# Refining an antibody Fv against a bacterial nuclease domain

The starting design was an antibody Fv seated against the C-terminal stretch and nearby surface of a bacterial Phage-Barnase-EndoU-ColicinE5/D-RelE like nuclease 2 domain-containing protein. All structures and binding outcomes here were computed predictions, not laboratory measurements.

Target: MDTVISVDGVPIRLTEERWFHIVENLDDMAGHYDDVLETVADPDLVLPGYRGSLIAVRNYGRKRYLFAIYRQVSCDDGFVITAYFDSKINRKRAIWKKT

Starting design: VH: EVQLVQSGAEVKKPGASVKVSCKASGYSFASYYMYWVRQAPGQGLEWIGEISPVDLTTNFNEKFKSRATLTVDTSTSTAYLELSSLRSEDTAVYYCARPYPESYWGQGTLVTVSS VL: DIQMTQSPSSLSASVGDRVTITCKASQNIKDFLAWFQQKPGKAPKGLIRSADELLSGVPSRFSGSGSGTDFTLTISSLQPEDFATYYCQQYYSSVSTFGQGTKVEIK

Computed backbone of the complex, before any changes:
Amino acid sequence: MDTVISVDGVPIRLTEERWFHIVENLDDMAGHYDDVLETVADPDLVLPGYRGSLIAVRNYGRKRYLFAIYRQVSCDDGFVITAYFDSKINRKRAIWKKT
Amino acid sequence: EVQLVQSGAEVKKPGASVKVSCKASGYSFASYYMYWVRQAPGQGLEWIGEISPVDLTTNFNEKFKSRATLTVDTSTSTAYLELSSLRSEDTAVYYCARPYPESYWGQGTLVTVSS
Amino acid sequence: DIQMTQSPSSLSASVGDRVTITCKASQNIKDFLAWFQQKPGKAPKGLIRSADELLSGVPSRFSGSGSGTDFTLTISSLQPEDFATYYCQQYYSSVSTFGQGTKVEIK
Repeated sequence: MDTVISVDGVPIRLTEERWFHIVENLDDMAGHYDDVLETVADPDLVLPGYRGSLIAVRNYGRKRYLFAIYRQVSCDDGFVITAYFDSKINRKRAIWKKT
Repeated sequence: EVQLVQSGAEVKKPGASVKVSCKASGYSFASYYMYWVRQAPGQGLEWIGEISPVDLTTNFNEKFKSRATLTVDTSTSTAYLELSSLRSEDTAVYYCARPYPESYWGQGTLVTVSS
Repeated sequence: DIQMTQSPSSLSASVGDRVTITCKASQNIKDFLAWFQQKPGKAPKGLIRSADELLSGVPSRFSGSGSGTDFTLTISSLQPEDFATYYCQQYYSSVSTFGQGTKVEIK
């Protein structure tokens, strides 16, 4: 289990259980454990997600964007829900952008 | 502590322009969107638009697109709303707000448009 | 633009009453709905986001529900400090909109 700090200063855990679920359901995520952590810690932008989640998005080139969906439970705790690659972003829905 | 401090009340004639300032402190100004909202006397809240200070991206309520300009000065952490071609119905309290991660609002700026 | 319609426009209630305010969106906004309280002469104060998540420091007598197009704000036992105007806001679209407001008055 590893923890990174979100753009809002909240520690976000990526558990082994969640990582197994991600790679079990999404073959193209295997080998990208550290990329998920990096995306939460240093995204290009953040979007609002469903049910109070947040979506950190980072560009990995050639229209491959890594989407890391996470939840901030409190100012001191949060966790990664899931992650996936996608070629499209709705940038108009961003609530935070990297300087 | 997050604070949004707005410029003082203004009295304008029809056809003039007004520029309201909103100075932010206590957070990373450039990364977070700033909203502008107004409220005419006895009326509800009306969303004007928003701006991203880092890349100057804006979104506007269609009603205001032709007359409203949103700008920022990141060196002073200040956002600005300029509204042109003022009419009497533009008389309102104008608010800046940072909606995310927690909602913080300026104290409001009364703009009065009268002959 | 997404239109937000609140009901009622105003209501009269007594301390201790259960108050329900509704907000209807002109299209599906999932749960991207916030509620605000505003007292005369003051800036609005956030109460709820994501349709049902109370913001920090908001009393537990406030609750929200709904998804899609139909949303409610409930005050389970109205207190003297709750007499105010309440607004819903959708943030599903990049162009945000408020409902017209609901004034909650004594009596």

Numbering ran sequentially along each chain. Binder residues carry VH or VL below, and unprefixed residues belong to the target.

VH Ser31 formed a backbone hydrogen bond with Lys97, which also hydrogen-bonded to VH Tyr33 and made a salt bridge with VH Asp55. VH Tyr32 lay against Trp96 and VH Tyr100 against Leu54 and Ile95, and both tyrosines hydrogen-bonded to Asp8. VL Lys30 and VL Asp31 met Tyr50, while VL Phe32 covered Pro48, Gly49 and Arg93.

Each candidate was built from and compared with the reference, the best design up to that point.

## VH p.Ala30Asp + VL p.Phe32Tyr

This candidate underperformed the starting design in silico and was dropped. It added a charge at VH Ala30, which had grazed Thr99, and a hydroxyl to the ring covering Pro48, Gly49 and Arg93. No reliable pose emerged to show which mattered.

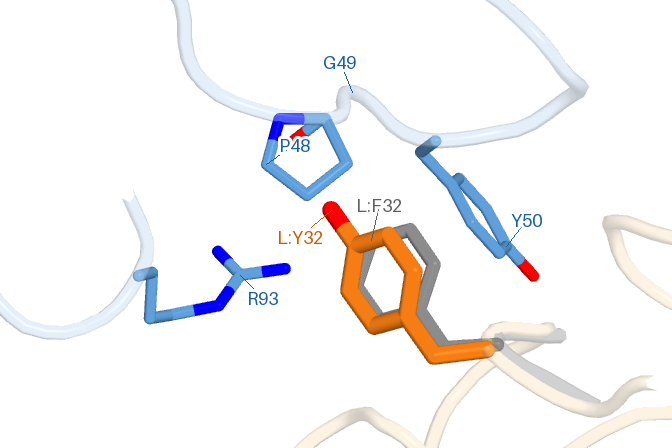
VL p.Phe32Tyr laid onto the earlier pose near Pro48, Gly49 and Arg93, with the old side chain gray, the new one orange and target residues blue. The close-ups each come from a single predicted structure, whose polar contacts are dashed; the description keeps to bonds found in a majority of the models.

## VH p.Val54Trp + VH p.Tyr100Val

The pair was expected to reduce affinity sharply and was discarded. A bulky indole replaced the valine beside Lys97 and Thr99, while a short side chain replaced the ring spanning Asp8, Leu54 and Ile95. Crowding or lost packing was plausible, but the complex could not be modelled with confidence.

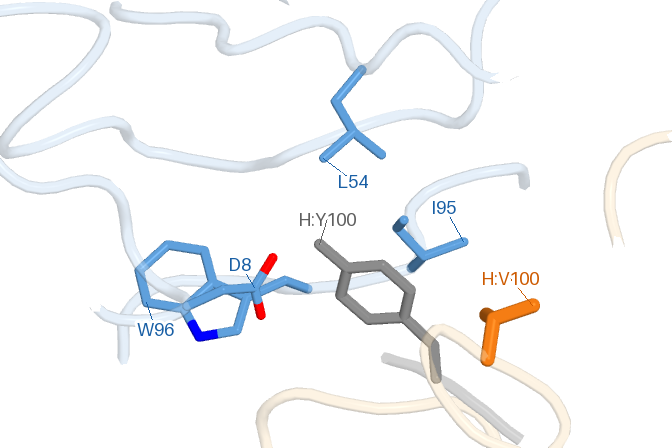
VH p.Tyr100Val beside Asp8, Leu54 and Ile95.

## VH p.Tyr32Ala + VH p.Tyr33Leu

Replacing both tyrosines gave a candidate expected to be a far weaker binder, so the reference stood. Their rings had covered Ala94 through Lys97, with hydrogen bonds to Asp8 and Lys97. Alanine and leucine lack both ring and hydroxyl, a likely handicap, although their placement remained uncertain.

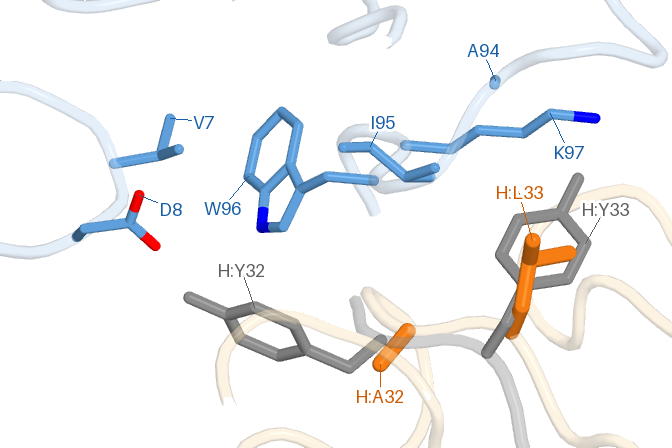
VH p.Tyr32Ala + VH p.Tyr33Leu near Asp8, Ile95, Trp96 and Lys97.

## VH p.Ser31Gln + VH p.Tyr100Leu + VL p.Phe32Ser

This combination underperformed badly in silico and was set aside. It lengthened the small residue against Trp96 and Lys97 and removed two aromatic rings from the interface. Without a dependable pose, the three effects could not be separated.

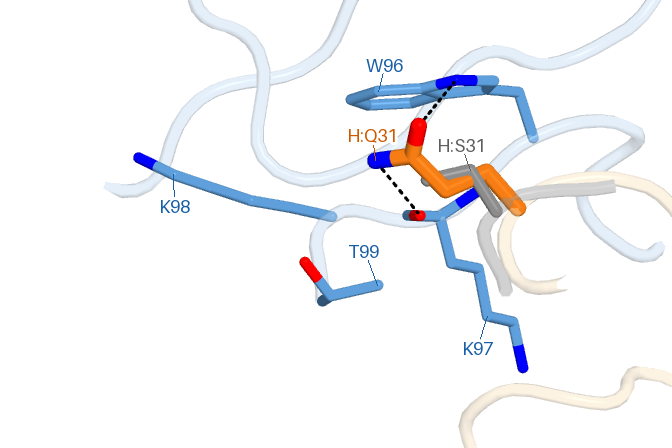
VH p.Ser31Gln alongside Trp96 through Thr99.

## VL p.Ser50Gly + VL p.Glu53Tyr

The modelled interface improved, and this candidate became the reference. Both original residues had only brushed Gly52. VL Tyr53 now rested against Gly52 and Arg71 and hydrogen-bonded to the Gln72 backbone, while VL Gly50 made little contact.

Elsewhere, VL Arg49 gained a hydrogen bond to the Gly52 backbone, VL Lys30 gained one to Tyr50, and VH Pro101 reached Leu54, although VH Tyr100 let go of Asp8. The new ring may have widened the footprint, or glycine may have let the loop settle closer.

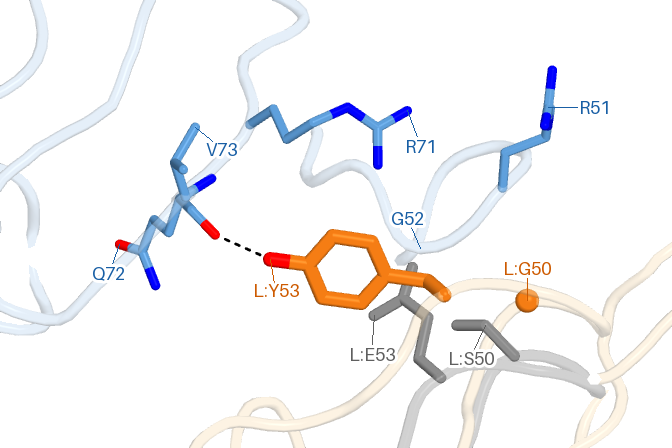
VL p.Ser50Gly + VL p.Glu53Tyr near Arg51, Gly52, Arg71 and Gln72.

## VH p.Phe29Val + VH p.Ser31Asn + VL p.Tyr53Asp

Predicted affinity fell steeply, and none of these replacements was kept. Aspartate removed the ring beside Arg71, and asparagine added bulk near the Lys97 backbone. VH Phe29 had made no steady target contact but may have supported its loop. No trustworthy pose was available to test these ideas.

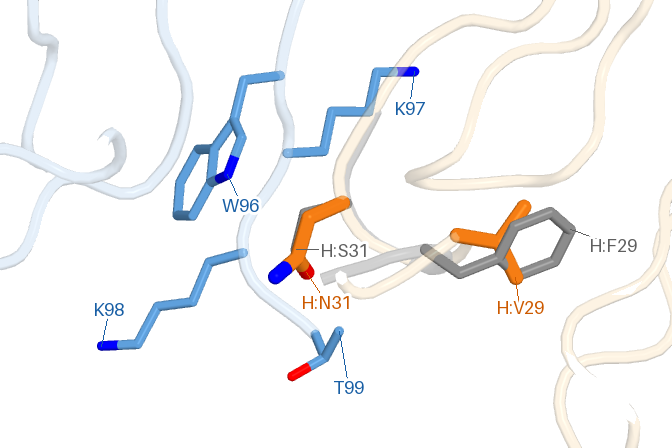
VH p.Phe29Val + VH p.Ser31Asn laid onto the earlier pose beside Trp96 through Thr99.

## VH p.Ser31Asp + VL p.Tyr53Ala

The modelled interaction became much weaker, leaving the reference in place. VH Asp31 kept the backbone pairing with Lys97 and traded a second bond there for hydrogen bonds to Thr99. VL Ala53, however, only skimmed Arg51 and Gly52, abandoning Arg71 and Gln72. VH Asp55 also lost its packing against Lys97, and VL Lys30 its bond to Tyr50. The new bonds apparently could not offset these losses.

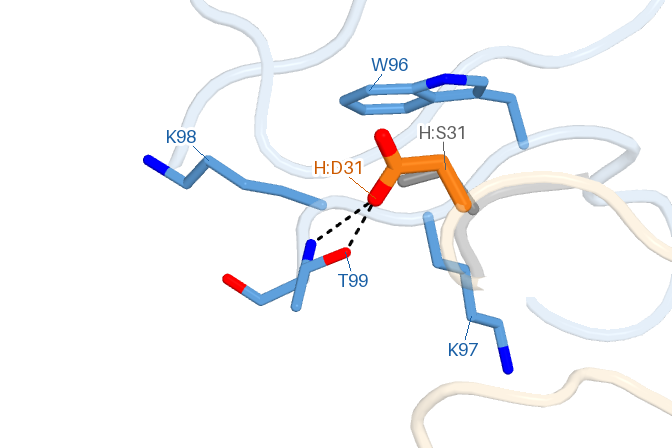
VH p.Ser31Asp with Trp96, Lys97 and Thr99.

## VH p.Tyr32Arg + VH p.Tyr33Asp

This candidate was expected to bind far more weakly and was dropped. VH Arg32 stayed against Trp96 and formed a salt bridge with Asp8, but VH Asp33 scarcely reached Ala94 and Ile95 and no longer engaged Lys97. That lysine gained a hydrogen bond with VH Ser52 while losing packing from VH Asp55. Complementary charges seemed a poor exchange for aromatic surface.

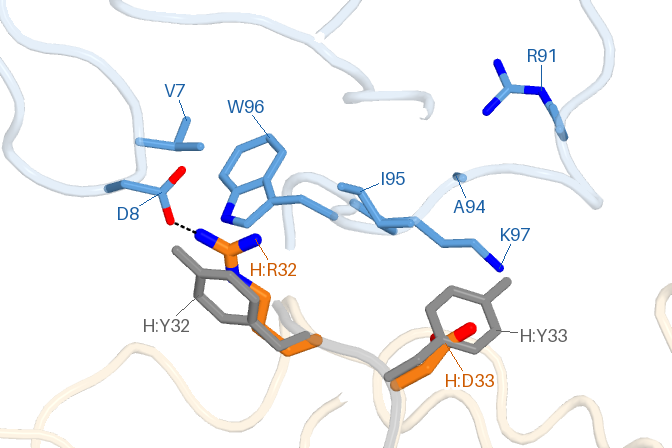
VH p.Tyr32Arg + VH p.Tyr33Asp near Asp8 and Ala94 through Lys97.

## VH p.Tyr32Val + VH p.Thr57Ile

In silico, the pair fell far short of the reference and was discarded. Valine could not supply the tyrosine's hydrogen bond to Asp8, and isoleucine removed a hydroxyl at the fringe of Lys97. Either might have mattered, but the binding mode was unresolved.

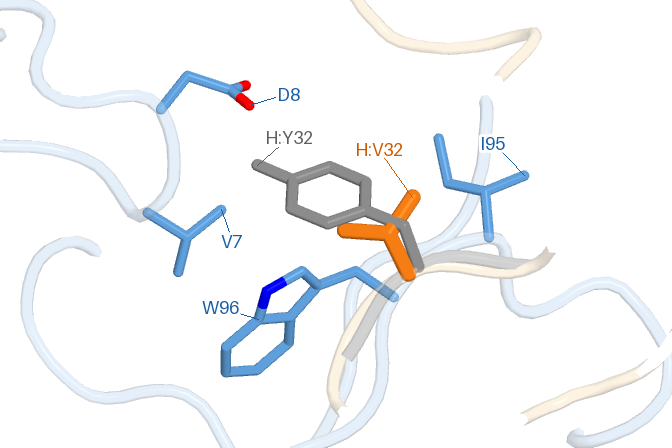
VH p.Tyr32Val beside Val7, Asp8 and Trp96.

## VH p.Tyr33Phe + VH p.Tyr100His

Predicted affinity was essentially unchanged, so the reference was retained. VH Phe33 still covered Ala94, Ile95 and Lys97 without the hydrogen bond, suggesting that the ring mattered more than its hydroxyl. VH His100 kept Ile95 but gave up Pro48, Leu54 and a bond to the Ser53 backbone, and VL Lys30 lost its bond to Tyr50. The contacts did not explain why these losses cost so little.

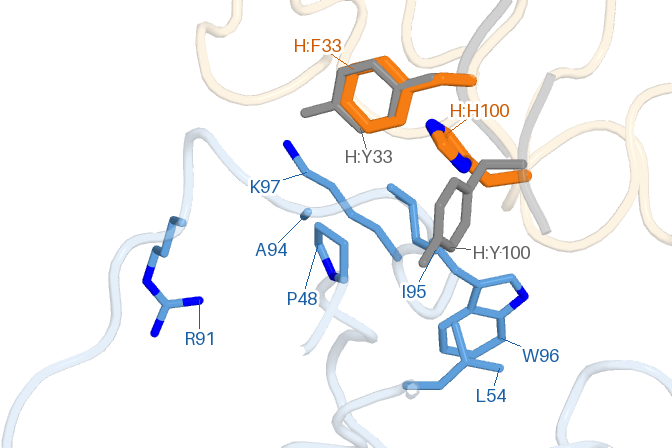
VH p.Tyr33Phe + VH p.Tyr100His among Pro48, Leu54, Ile95 and Lys97.

## VH p.Ser31Thr + VH p.Tyr32His

These replacements were expected to reduce affinity greatly and were not adopted. Threonine added a branch beside the Lys97 backbone, and histidine shortened the side chain linking Trp96 and Asp8. The site may have demanded a precise fit, though no credible pose confirmed this.

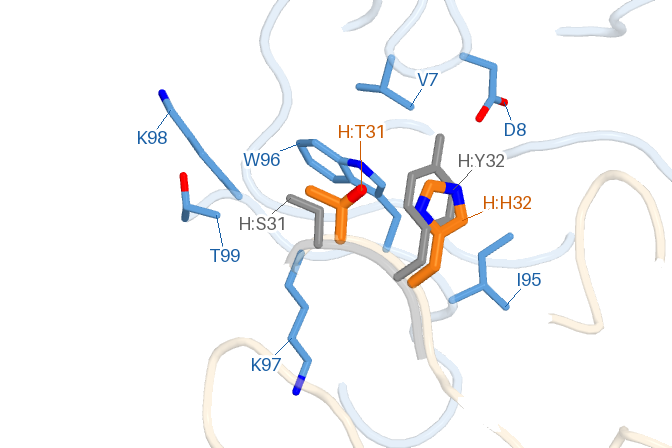
VH p.Ser31Thr + VH p.Tyr32His laid onto the earlier pose near Asp8, Trp96 and Lys97.

## VH p.Ser31Asp + VL p.Tyr91Val

The candidate underperformed heavily in silico and was set aside. It removed the VL Tyr91 ring from Pro48 and could not be placed reliably. Both candidates carrying VH Asp31 had now fared poorly, casting suspicion on the aspartate without isolating it.

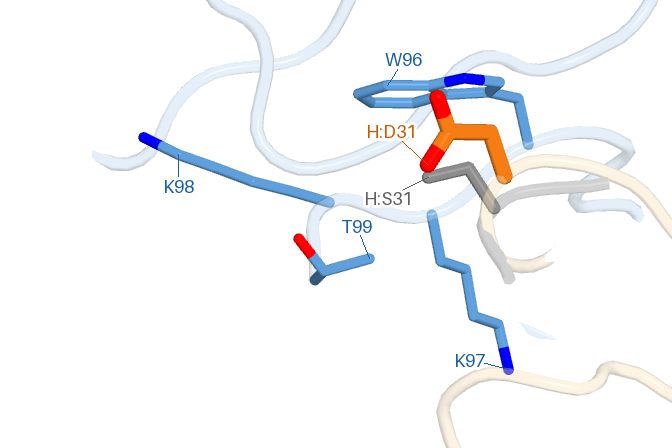
VH p.Ser31Asp laid onto the earlier pose alongside Trp96 through Thr99.

## VH p.Thr57Trp + VL p.Phe32Met

The modelled interface deteriorated severely, and the reference stood. VH Trp57 reached Lys92, and VL Tyr92 regained a backbone hydrogen bond to Arg93. Yet VL Met32 held only Arg93, whereas phenylalanine had also covered Gly49 and Tyr50. Other binder residues lost packing against Pro48, Gly52 and Leu54, so the flat ring may have helped seat this whole patch.

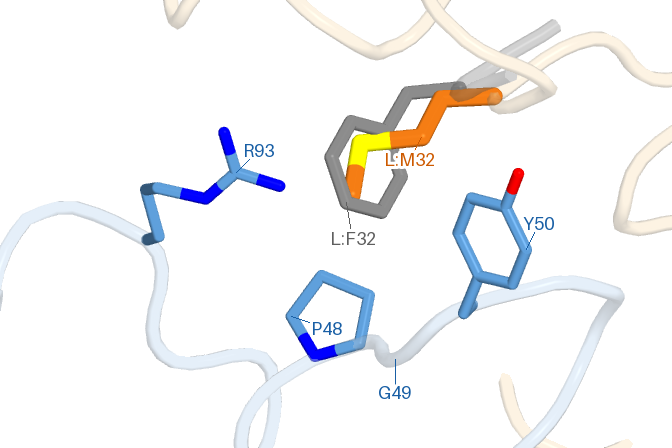
VL p.Phe32Met with Pro48, Gly49, Tyr50 and Arg93.

## VH p.Ser31Gly + VH p.Tyr100Trp + VL p.Val95Thr

This candidate was expected to be a stronger binder and became the reference. VH Trp100 covered Pro48, Leu54 and Ile95 without the tyrosine's bond to Ser53. VH Gly31 kept only the backbone pairing with Lys97, and VL Thr95, like the valine, made no steady contact.

VH Val54 gained Lys98, while VH Pro101 lost Leu54, VL Arg49 its bond to Gly52, and VL Tyr53 its packing there. The larger indole perhaps filled the hydrophobic patch better, but the contacts alone did not account for the gain.

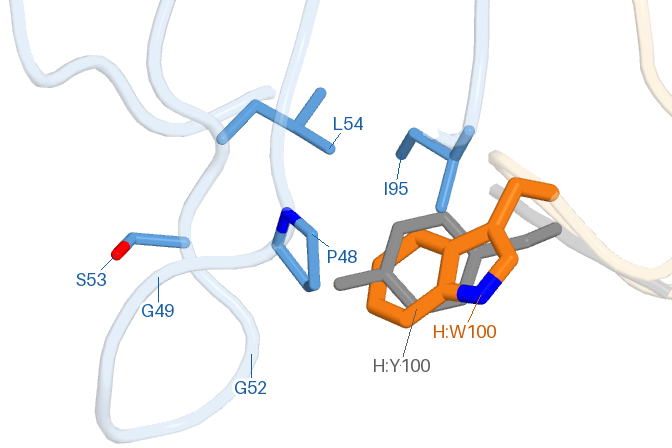
VH p.Tyr100Trp beside Pro48, Ser53, Leu54 and Ile95.

## VH p.Tyr32Pro + VL p.Tyr91Phe

Much weaker binding was predicted, and the pair was dropped. VH Tyr32 had hydrogen-bonded to Asp8 and the Val7 backbone while lying against Trp96. Proline removed that side chain and may have distorted the loop, whereas VL Phe91 preserved the ring that had met Pro48. The proline was the likelier cause, although the pose was uncertain.

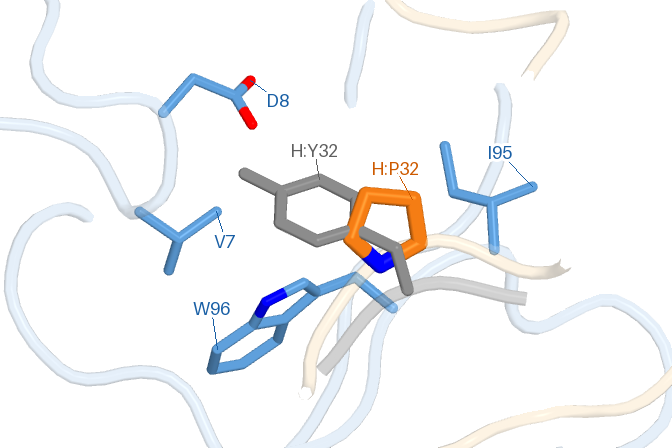
VH p.Tyr32Pro laid onto the earlier pose near Val7, Asp8 and Trp96.

## VH p.Val54Ser + VL p.Tyr53Pro

The modelled interaction grew stronger, and both replacements entered the reference. VH Ser54 kept Lys97 and Thr99 but released Lys98, and VH Ala30 settled against Thr99. VL Pro53 leaned on Arg51, whereas the tyrosine had touched Arg71. A small polar residue may have suited the lysine-rich tail, or proline may have steadied its loop. Either way, an aromatic ring at VL position 53 appeared dispensable.

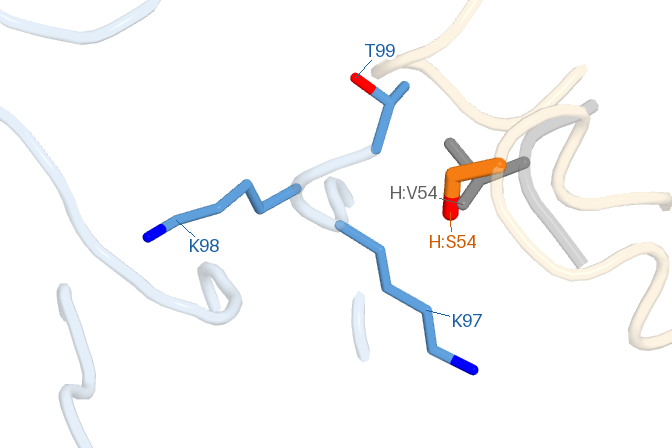
VH p.Val54Ser with Lys97, Lys98 and Thr99.

## VH p.Ala30Asp + VL p.Lys30Ile

This pair underperformed the reference in silico and was not kept. VH Asp30 still touched Thr99, and VL Ile30 still met Tyr50 but lacked the lysine's hydrogen bond. That loss, or the cost of partly burying a carboxylate, could have been responsible.

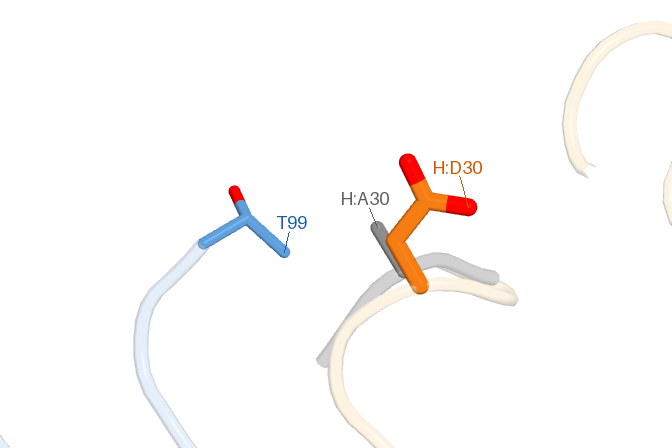
VH p.Ala30Asp beside Thr99.

## The final design

The best design was the reference established by VH p.Val54Ser + VL p.Tyr53Pro, and it far outperformed the start in silico. Relative to the start, it carried VH p.Ser31Gly + VH p.Val54Ser + VH p.Tyr100Trp + VL p.Ser50Gly + VL p.Glu53Pro + VL p.Val95Thr. Its confidently modelled interface also included a salt bridge from VL Asp52 to Arg51 and a hydrogen bond from VH Thr57 to Lys97.

Final design: VH: EVQLVQSGAEVKKPGASVKVSCKASGYSFAGYYMYWVRQAPGQGLEWIGEISPSDLTTNFNEKFKSRATLTVDTSTSTAYLELSSLRSEDTAVYYCARPWPESYWGQGTLVTVSS VL: DIQMTQSPSSLSASVGDRVTITCKASQNIKDFLAWFQQKPGKAPKGLIRGADPLLSGVPSRFSGSGSGTDFTLTISSLQPEDFATYYCQQYYSSTSTFGQGTKVEIK

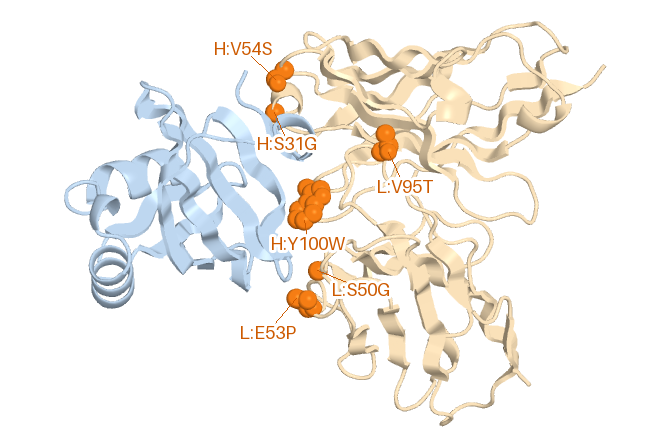
The whole final complex, with the target pale blue, the binder pale orange and side chains that differ from the start as orange spheres.

## What the predictions favored

The predictions favored a binder that surrounded Lys97, with backbone pairing from a small residue at VH position 31, an aromatic ring at VH position 33, a carboxylate from VH Asp55 and a compact side chain at VH position 54. Tyrosine suited VH position 32, where it joined Asp8 to Trp96. The hydrophobic patch of Pro48, Leu54 and Ile95 accepted aromatic residues at VH position 100, with tryptophan in the best design. Around Tyr50 and Arg51, the favored arrangement combined the ring of VL Phe32, polar contacts from VL Lys30, VL Asp31 and VL Asp52, and proline or tyrosine at VL position 53.

The predictions argued against replacing VH Tyr32 or VL Phe32, removing the rings at VH positions 33 and 100, exceeding serine's size at VH position 31, and placing aspartate at VH position 30. Because every candidate combined replacements, these preferences remained inferences. Overall, the models favored preserving aromatic packing and backbone pairing over trading them for new polar contacts.